Side-chain substitutions in a minibinder against ribosomal protein uL18

The starting design was a 69-residue minibinder whose four helices and connecting loops lay against large ribosomal subunit protein uL18 from the Patescibacteria group. All structures and outcomes described here were computed rather than measured.

Target sequence: MNRTRQTQSQIRSQRNRSKVKRFSNRVRLLVSRSNKHIIAQLIDQENKTLITIDDKAIKSDKKMTKTEKSLELGKVVAQKAKEQKIKELVFDRGAYKYHGRVKAVCEGAREGGVTI

Starting design: GPGPIDLGAVLEQLSDAQLERLMERQVRRNFEDGPGVTDEQFRRFMAEVLNDPRLYEMYALAAAAEAAQ

Modelled complex:
């Protein structure tokens, strides 16, 4: 067996880690999950968070399902993006199983008027 | 919390093992809204994430965001 300092998995991971861009031309929507909450973040061209909003910030006079809260979270994301004059967000659907709460966030942002 | 968080700087501070663990956690959470997946389906998607630069970037940024919380 050829001797290497690293496994093939380690070599692949290091190559992709070095490919994570320090700068991007696009503002991105990042949807992250914790144990009980969904978090939406806008990531600027220098990989800095512009806005972080989780579903705990969604208040309503009526009871809402987790999916309904995610839809409202998406609308808040769109409002905040427009306040910063951002009209288009990049969301890579291939990074997610696109249904449920993640889909709801994206649909809410579209209903709020940003292009995704 | 503080102002904008530099996720690139967070990534630079994570060891390879810490980053991979956080990325795997993010991937697992991605499947919690659906019918679930077998271990084989999960490992196949993890391999895709590790091999595709676009998928890697998104999950690495998600991992960095979690680490910064």
């Amino acid at each position: 067996m050829n001797r290497t300092r690293q496994t093939q998995s380690q070599i692949r991971s290091q190559r992709n880690r070095s490919k994570v861009k320090r700068f991007s031309n696009r503002v991105r929507l990042l949807v992250s999950r914790s144990n009980k909450h969904i978090i939406a973040q806008l990531i600027d061209q220098e990989n800095k968070t512009l806005i972080t909003i989780d579903d705990k910030a969604i208040k309503s006079d009526k009871k809402m399902t987790k999916t309904e809260k995610s839809l409202e979270l998406g609308k808040v994301v769109a409002q905040k993006a427009k306040e910063q004059k951002i009209k288009e967000l990049v969301f890579d659907r291939g990074a997610y199983k696109y249904h449920g709460r993640v889909k709801a966030v994206c649909e809410g942002a579209r209903e709020g008027g940003v292009t995704i | 919390g503080p102002g904008p968080i530099d996720l690139g700087a967070v990534l630079e501070q994570l060891s390879d093992a810490q980053l991979e663990r956080l990325m795997e956690r993010q991937v697992r959470r991605n499947f919690e809204d659906g019918p679930g997946v077998t271990d084989e389906q999960f490992r196949r998607f993890m391999a895709e994430v590790l091999n595709d630069p676009r998928l890697y970037e998104m999950y690495a940024l998600a991992a960095a965001a979690e680490a910064a919380q």

Near the binder's N-terminus, Ile5 and Leu7 made backbone hydrogen bonds with target Thr49 and Asn47. Binder Leu11, Leu14, Asp16, Leu19 and Tyr56 gathered around Arg17 on a target helix, while binder Arg29, Glu32 and Asp33 met Arg33 on a target strand. This design was the first baseline, the best so far against which a new design was judged.

1. The predicted outcome of Leu19→Val for engagement of the target was essentially no change. In the binder's second helix, Leu19 rested against target Arg17, and the smaller valine still reached it. The baseline kept leucine.

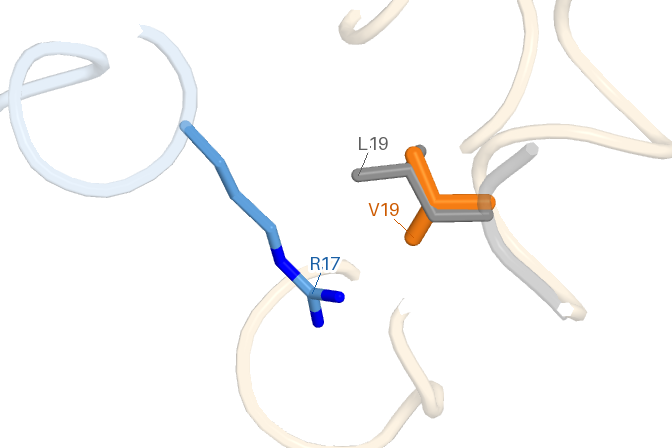
Leu19→Val beside target Arg17, with the old side chain gray, the new one orange and the target blue. These views use one predicted model apiece and draw its polar contacts as dashes; the text follows the consensus of the predictions, so the two can differ.

2. The complex bearing Ile5→Met, Leu14→Phe and Leu19→Asn was predicted to be far looser than the baseline. The original residues had met target Thr49 and Arg17, but the variant could not be placed reliably, leaving the cause unresolved. None was retained.

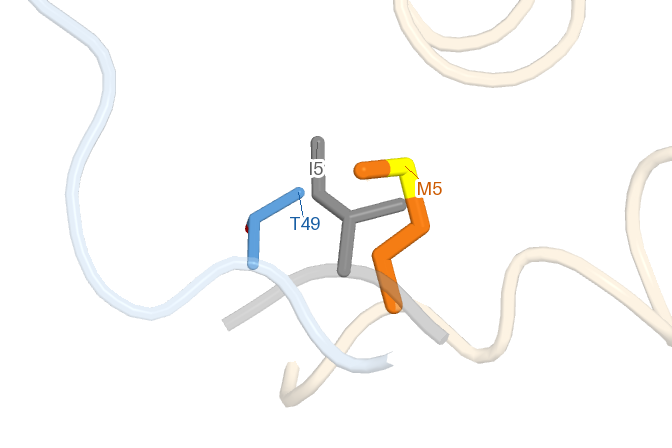
Ile5→Met near target Thr49, with the variant laid onto the earlier pose.

3. With Gly8→Asn, the modelled complex seemed more tightly bound. Gly8, in the first helix, had only grazed target Asn47. Asparagine hydrogen-bonded to that residue and lay against both it and target Lys21, suggesting that an amide suited this polar site. This design became the baseline.

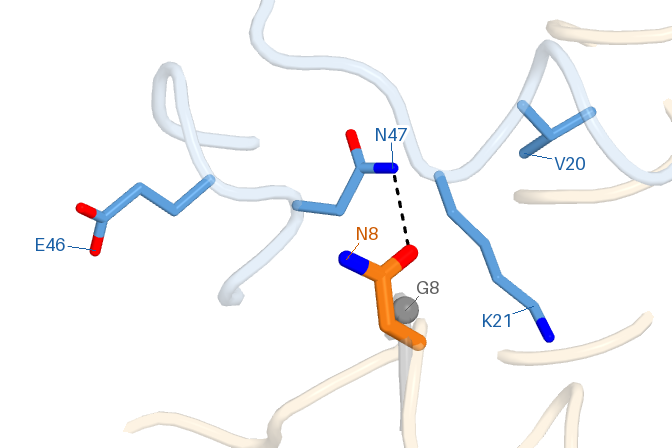
Gly8→Asn among target Val20, Lys21, Glu46 and Asn47.

4. On this prediction, Leu19→Phe, Tyr56→Phe and Tyr59→Leu would make binding much weaker. Binder Leu19 and Tyr56 had flanked target Arg17, and Tyr59 had hydrogen-bonded to the backbone of target Ala95. Removing the tyrosine hydroxyls may have mattered, but no dependable pose emerged to show it. The baseline stood.

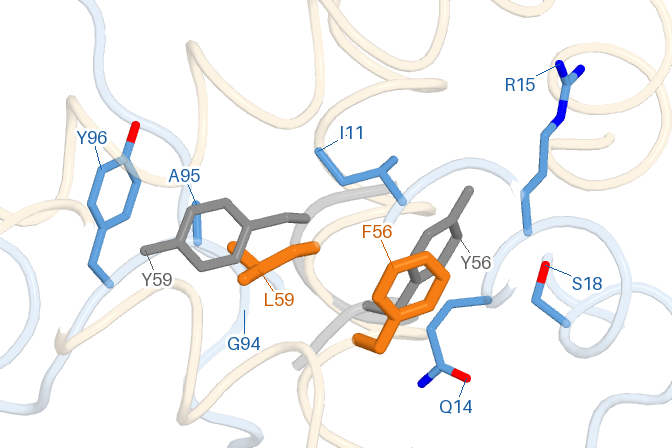
Tyr56→Phe and Tyr59→Leu with target residues including Gln14, Arg15, Ala95 and Tyr96.

5. The computed effect of Arg54→Asp was to weaken binding. In the fourth helix, Arg54 had brushed target Asp92. Aspartate made no lasting contact, and binder Met58 lost touch with target Ala95. Repulsion between the carboxylates was a plausible cause, and arginine stayed.

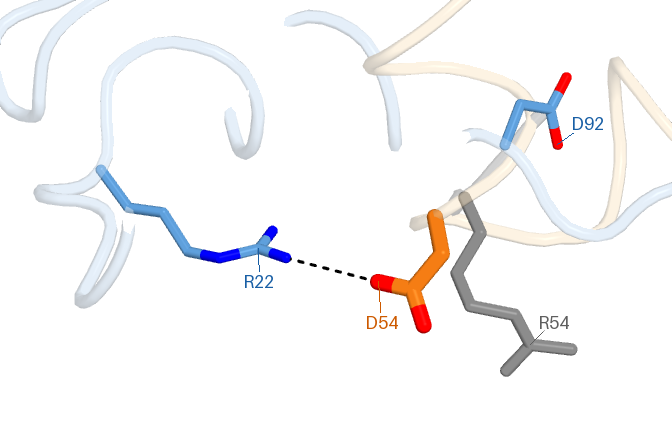
Arg54→Asp with target Arg22 and Asp92.

6. The predicted outcome of Arg29→Leu, Phe45→Tyr and Glu57→Thr was improved engagement. At position 29, in the second helix, hydrogen bonds to target Arg33 and Asn35 gave way to packing against target Val31, Ser32 and Val102. The ring at position 45, in the third helix, moved from target Lys97 to Tyr96. Position 57, in the fourth, traded a salt bridge with target Arg28 for contact with target Val20 and Phe23. Binder Gln26 and Asn30 also gained hydrogen bonds to target Arg93. Better coverage of nonpolar surface probably helped, although no single substitution could be credited. All three joined Asn8 in the baseline.

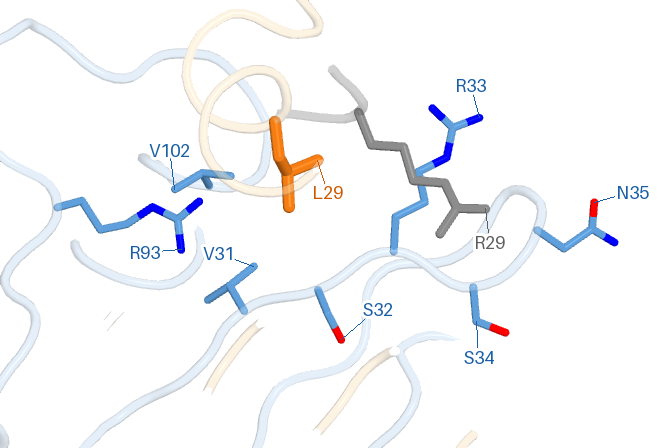
Arg29→Leu with target Val31, Ser32, Arg33, Arg93 and Val102.

7. The complex bearing Leu14→Arg, Arg54→His and Leu61→Tyr was expected to be far looser. Position 14 kept its backbone bond to target Arg17, but His54 lacked the salt bridge that the baseline now made with target Asp92. Tyr61 hydrogen-bonded to target Asn47 and exchanged target Arg28 for Leu30, while binder Leu29 left target Val31 and Ser32. The new bonds apparently did not repay the losses, and the design was dropped.

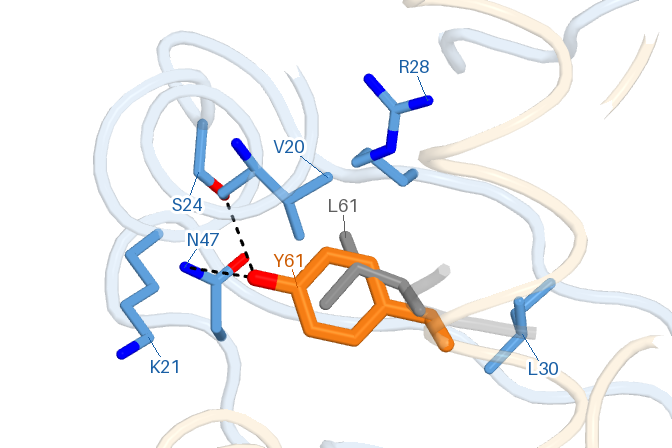
Leu61→Tyr among target Val20, Arg28, Leu30 and Asn47.

8. With Arg44→Ala, Arg54→Glu and Thr57→Glu, the modelled complex seemed much more loosely bound, and its arrangement was uncertain. Binder Arg44 had no regular partner. The glutamates may have been unwelcome beside acidic Asp92 and nonpolar Val20 and Phe23 of the target. The baseline was unchanged.

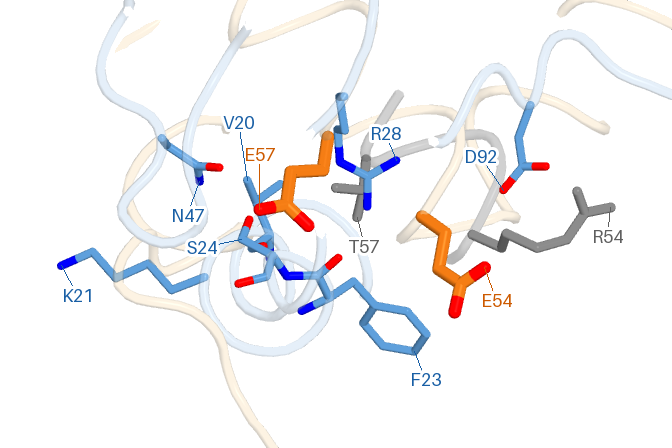
Arg54→Glu and Thr57→Glu laid onto the earlier pose, near target Val20, Phe23, Arg28 and Asp92.

9. On this prediction, Leu29→Met, Tyr45→Phe and Thr57→Glu would make binding far weaker. All three positions lost steady contact, giving up the target's Val31 patch, Tyr96, and Val20 and Phe23, respectively. Binder Asp6 and Asn8 lost contacts too, suggesting a widespread disturbance. The set was discarded.

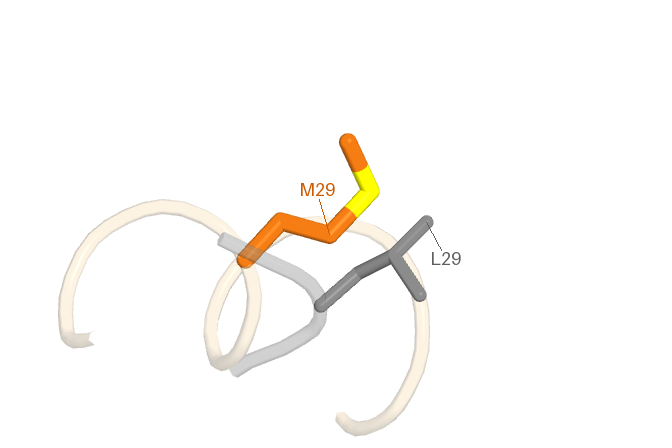
Leu29→Met with the old binder laid onto the new pose and no target residue close enough to draw.

10. The computed effect of Tyr45→Val was to leave binding about as it was. Valine still touched target Tyr96, so an aromatic ring seemed unnecessary here. The baseline kept tyrosine.

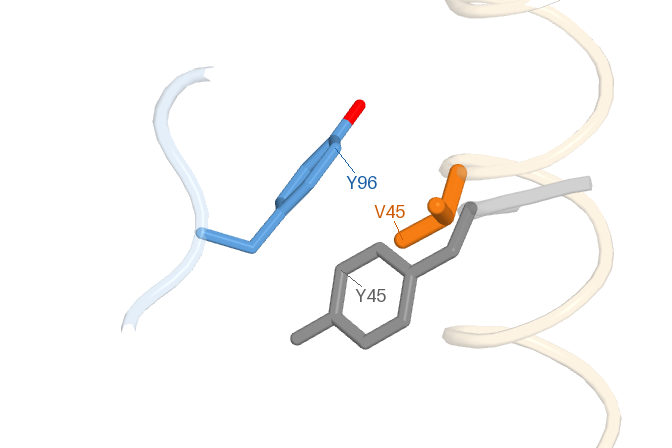
Tyr45→Val beside target Tyr96.

11. The predicted outcome of Leu29→Met alone was a loss of engagement. Methionine retained leucine's contacts with target Val31, Ser32 and Val102 and added Arg33, but binder Gln69 lost its hydrogen bond to target Ser32. Branched leucine, which was retained, may have fitted better than the longer, more flexible chain.

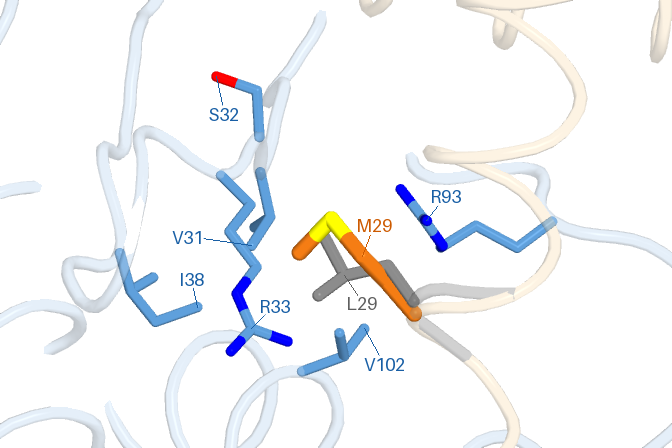
Leu29→Met among target Val31, Ser32, Arg33 and Val102.

12. The complex bearing Asp6→His, Glu32→Asn and Tyr56→Phe was predicted to be looser. His6 still met target Lys48, and Phe56 kept the tyrosine's contacts along the target helix while adding Ser13. Asn32, in a binder loop, gave up salt bridges to target Arg33 and Arg101. The missing charge was a likely cause, though not an isolated one, and the baseline stood.

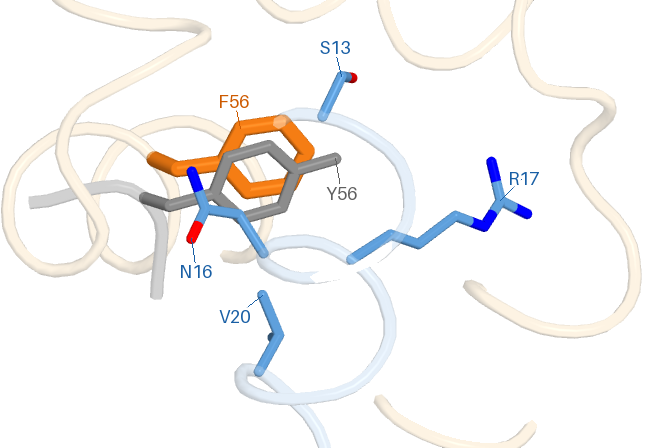
Tyr56→Phe against target Ser13, Asn16, Arg17 and Val20.

13. With Ile5→Gln, the modelled complex seemed more loosely bound. The backbone hydrogen bonds from this loop position to target Thr49 survived, so local contacts did not explain the result. Farther away, binder Pro53 parted from target Phe23. Isoleucine stayed.

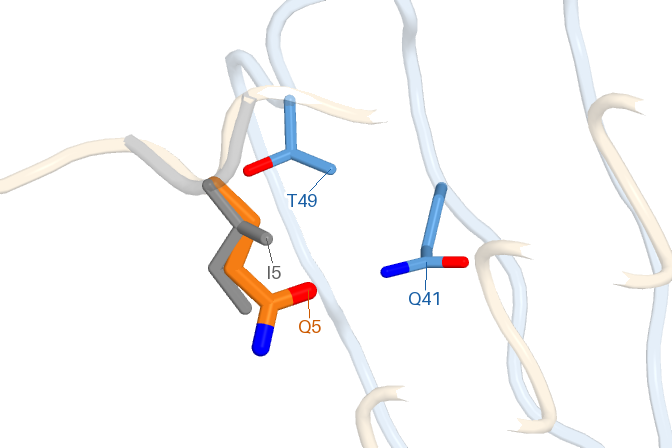
Ile5→Gln near target Gln41 and Thr49.

14. On this prediction, Pro53→Gln, Leu55→Thr and Leu61→Ile would make binding weaker. All lay in the fourth helix. Gln53 lost proline's fit against target Asn16 and Phe23, and Ile61 only skimmed target Val20, where leucine had also reached Arg28 and Asn47. Thr55 left target Gly94 but hydrogen-bonded to target Asp92, apparently too little to offset the poorer packing. None was carried forward.

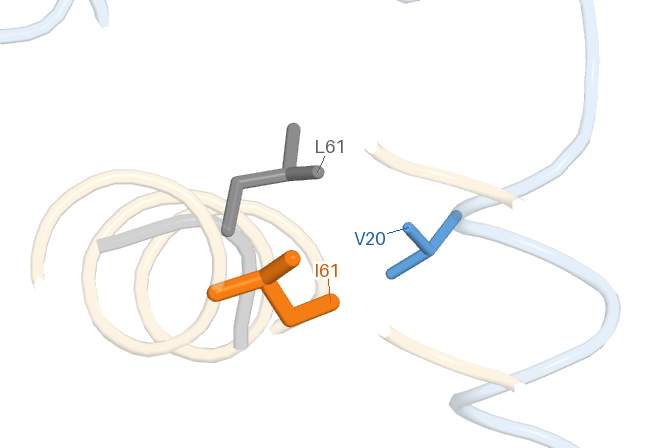
Leu61→Ile near target Val20, with the old binder laid onto the new pose.

15. The computed effect of Pro53→Ile was to weaken binding greatly. Proline had nestled against target Asn16 and Phe23, whereas the variant found no well-defined placement. Proline's rigid ring may have helped set the start of the fourth helix, and it was kept.

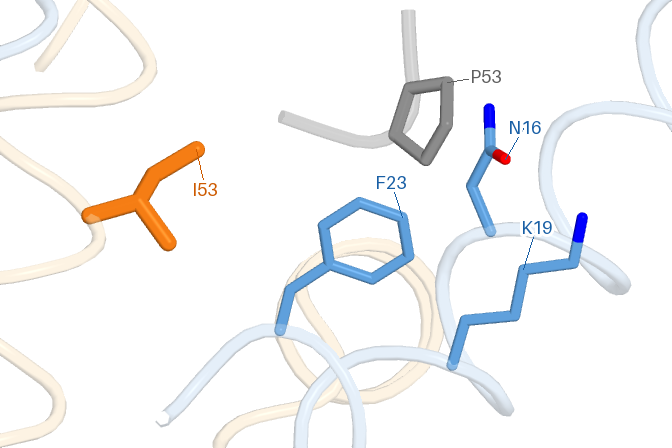
Pro53→Ile laid onto the earlier pose, beside target Asn16, Lys19 and Phe23.

16. The predicted outcome of Tyr59→Trp was a large loss of engagement. Tyrosine, in the fourth helix, had lain against target Arg93 and hydrogen-bonded to its backbone. The bulkier indole, lacking a hydroxyl, perhaps could not reproduce that fit, although no trustworthy pose was available to confirm this. Tyrosine remained.

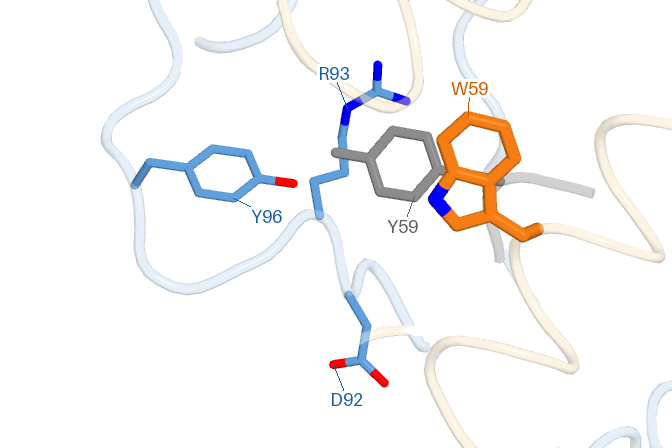
Tyr59→Trp laid onto the earlier pose, near target Asp92, Arg93 and Tyr96.

17. The complex bearing Ser15→Trp, Leu50→Asn and Ala62→Ile was expected to be far looser. The backbones of binder Ser15 and Leu50 had bonded to target Arg17 and Asn16, respectively, while Ala62 had just reached target Leu30. The variant could not be positioned with confidence, so contacts offered no explanation. It was set aside.

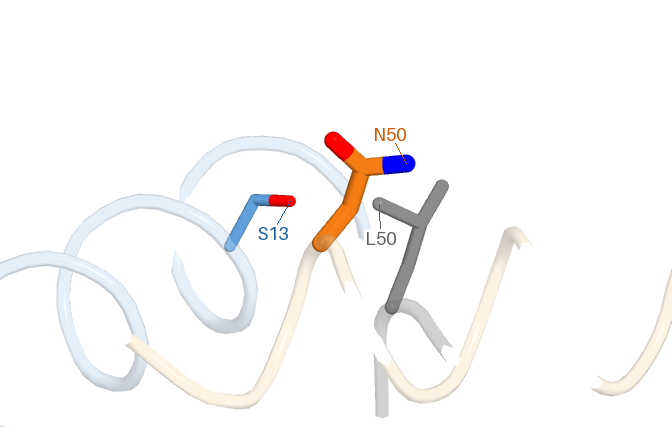
Leu50→Asn laid onto the earlier pose, near target Ser13.

18. With Leu11→Arg, Asn51→Ser and Pro53→Ile, the modelled complex seemed much more loosely bound. Arg11 kept its backbone bond to target Arg17 but brought a like charge close to it, and Ser51 lost asparagine's hydrogen bond to target Arg12. Ile53 still met target Asn16 and Phe23, yet the pose shifted and binder Leu29 left target Val31 and Ser32. Pro53→Ile had been very costly alone, so the share of the other substitutions was unclear. The baseline held.

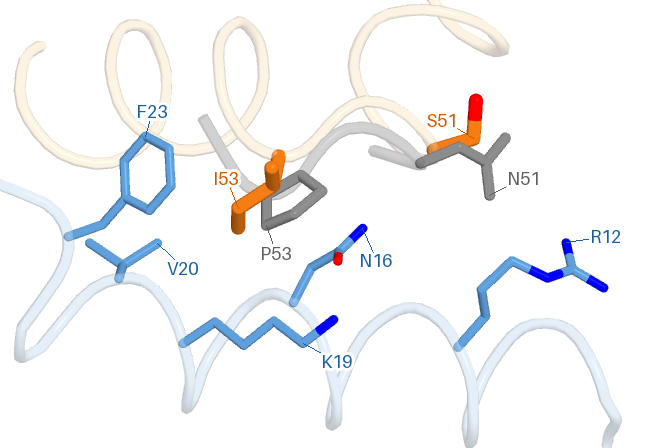
Pro53→Ile and Asn51→Ser with target Arg12, Asn16, Lys19, Val20 and Phe23.

The best overall was design 6, carrying Gly8→Asn, Arg29→Leu, Phe45→Tyr and Glu57→Thr. It was predicted to bind far better than the starting design, with a confidently modelled interface.

Final design: GPGPIDLNAVLEQLSDAQLERLMERQVRLNFEDGPGVTDEQFRRYMAEVLNDPRLYTMYALAAAAEAAQ

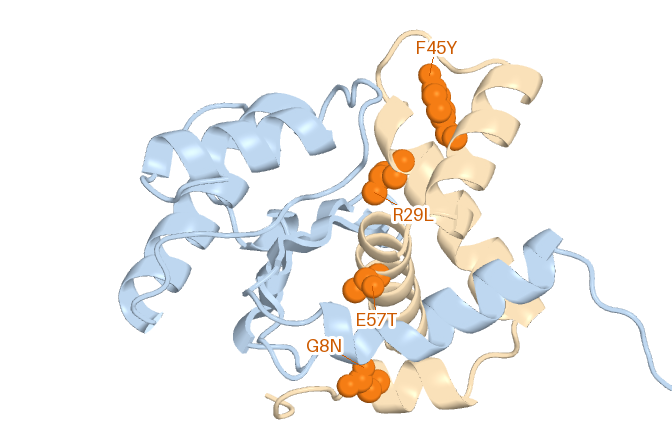
The final complex, with the target pale blue, the binder pale orange and side chains differing from the start as orange spheres.

For this target, the predictions favored a binder that covered small nonpolar patches and complemented the charges around them. Packing came from binder Leu29 at target Val31 and Val102, and from binder Pro53, Tyr56, Thr57 and Leu61 around target Val20 and Phe23. Acidic residues at binder positions 16, 32 and 33 paired with target Arg17, Arg33 and Arg101, while binder Arg54 answered target Asp92. Hydrogen bonds came from an amide at position 8, tyrosine at 59 and the N-terminal backbone, where isoleucine was preferred to glutamine at 5. Positions 19 and 45 tolerated valine. The predictions disfavored an acid at 54, methionine at 29, isoleucine at 53 and tryptophan at 59. Less certainly, because the evidence came from combined substitutions, they also argued against removing the charge at 32, restoring glutamate at 57 or placing a positive charge beside target Arg17.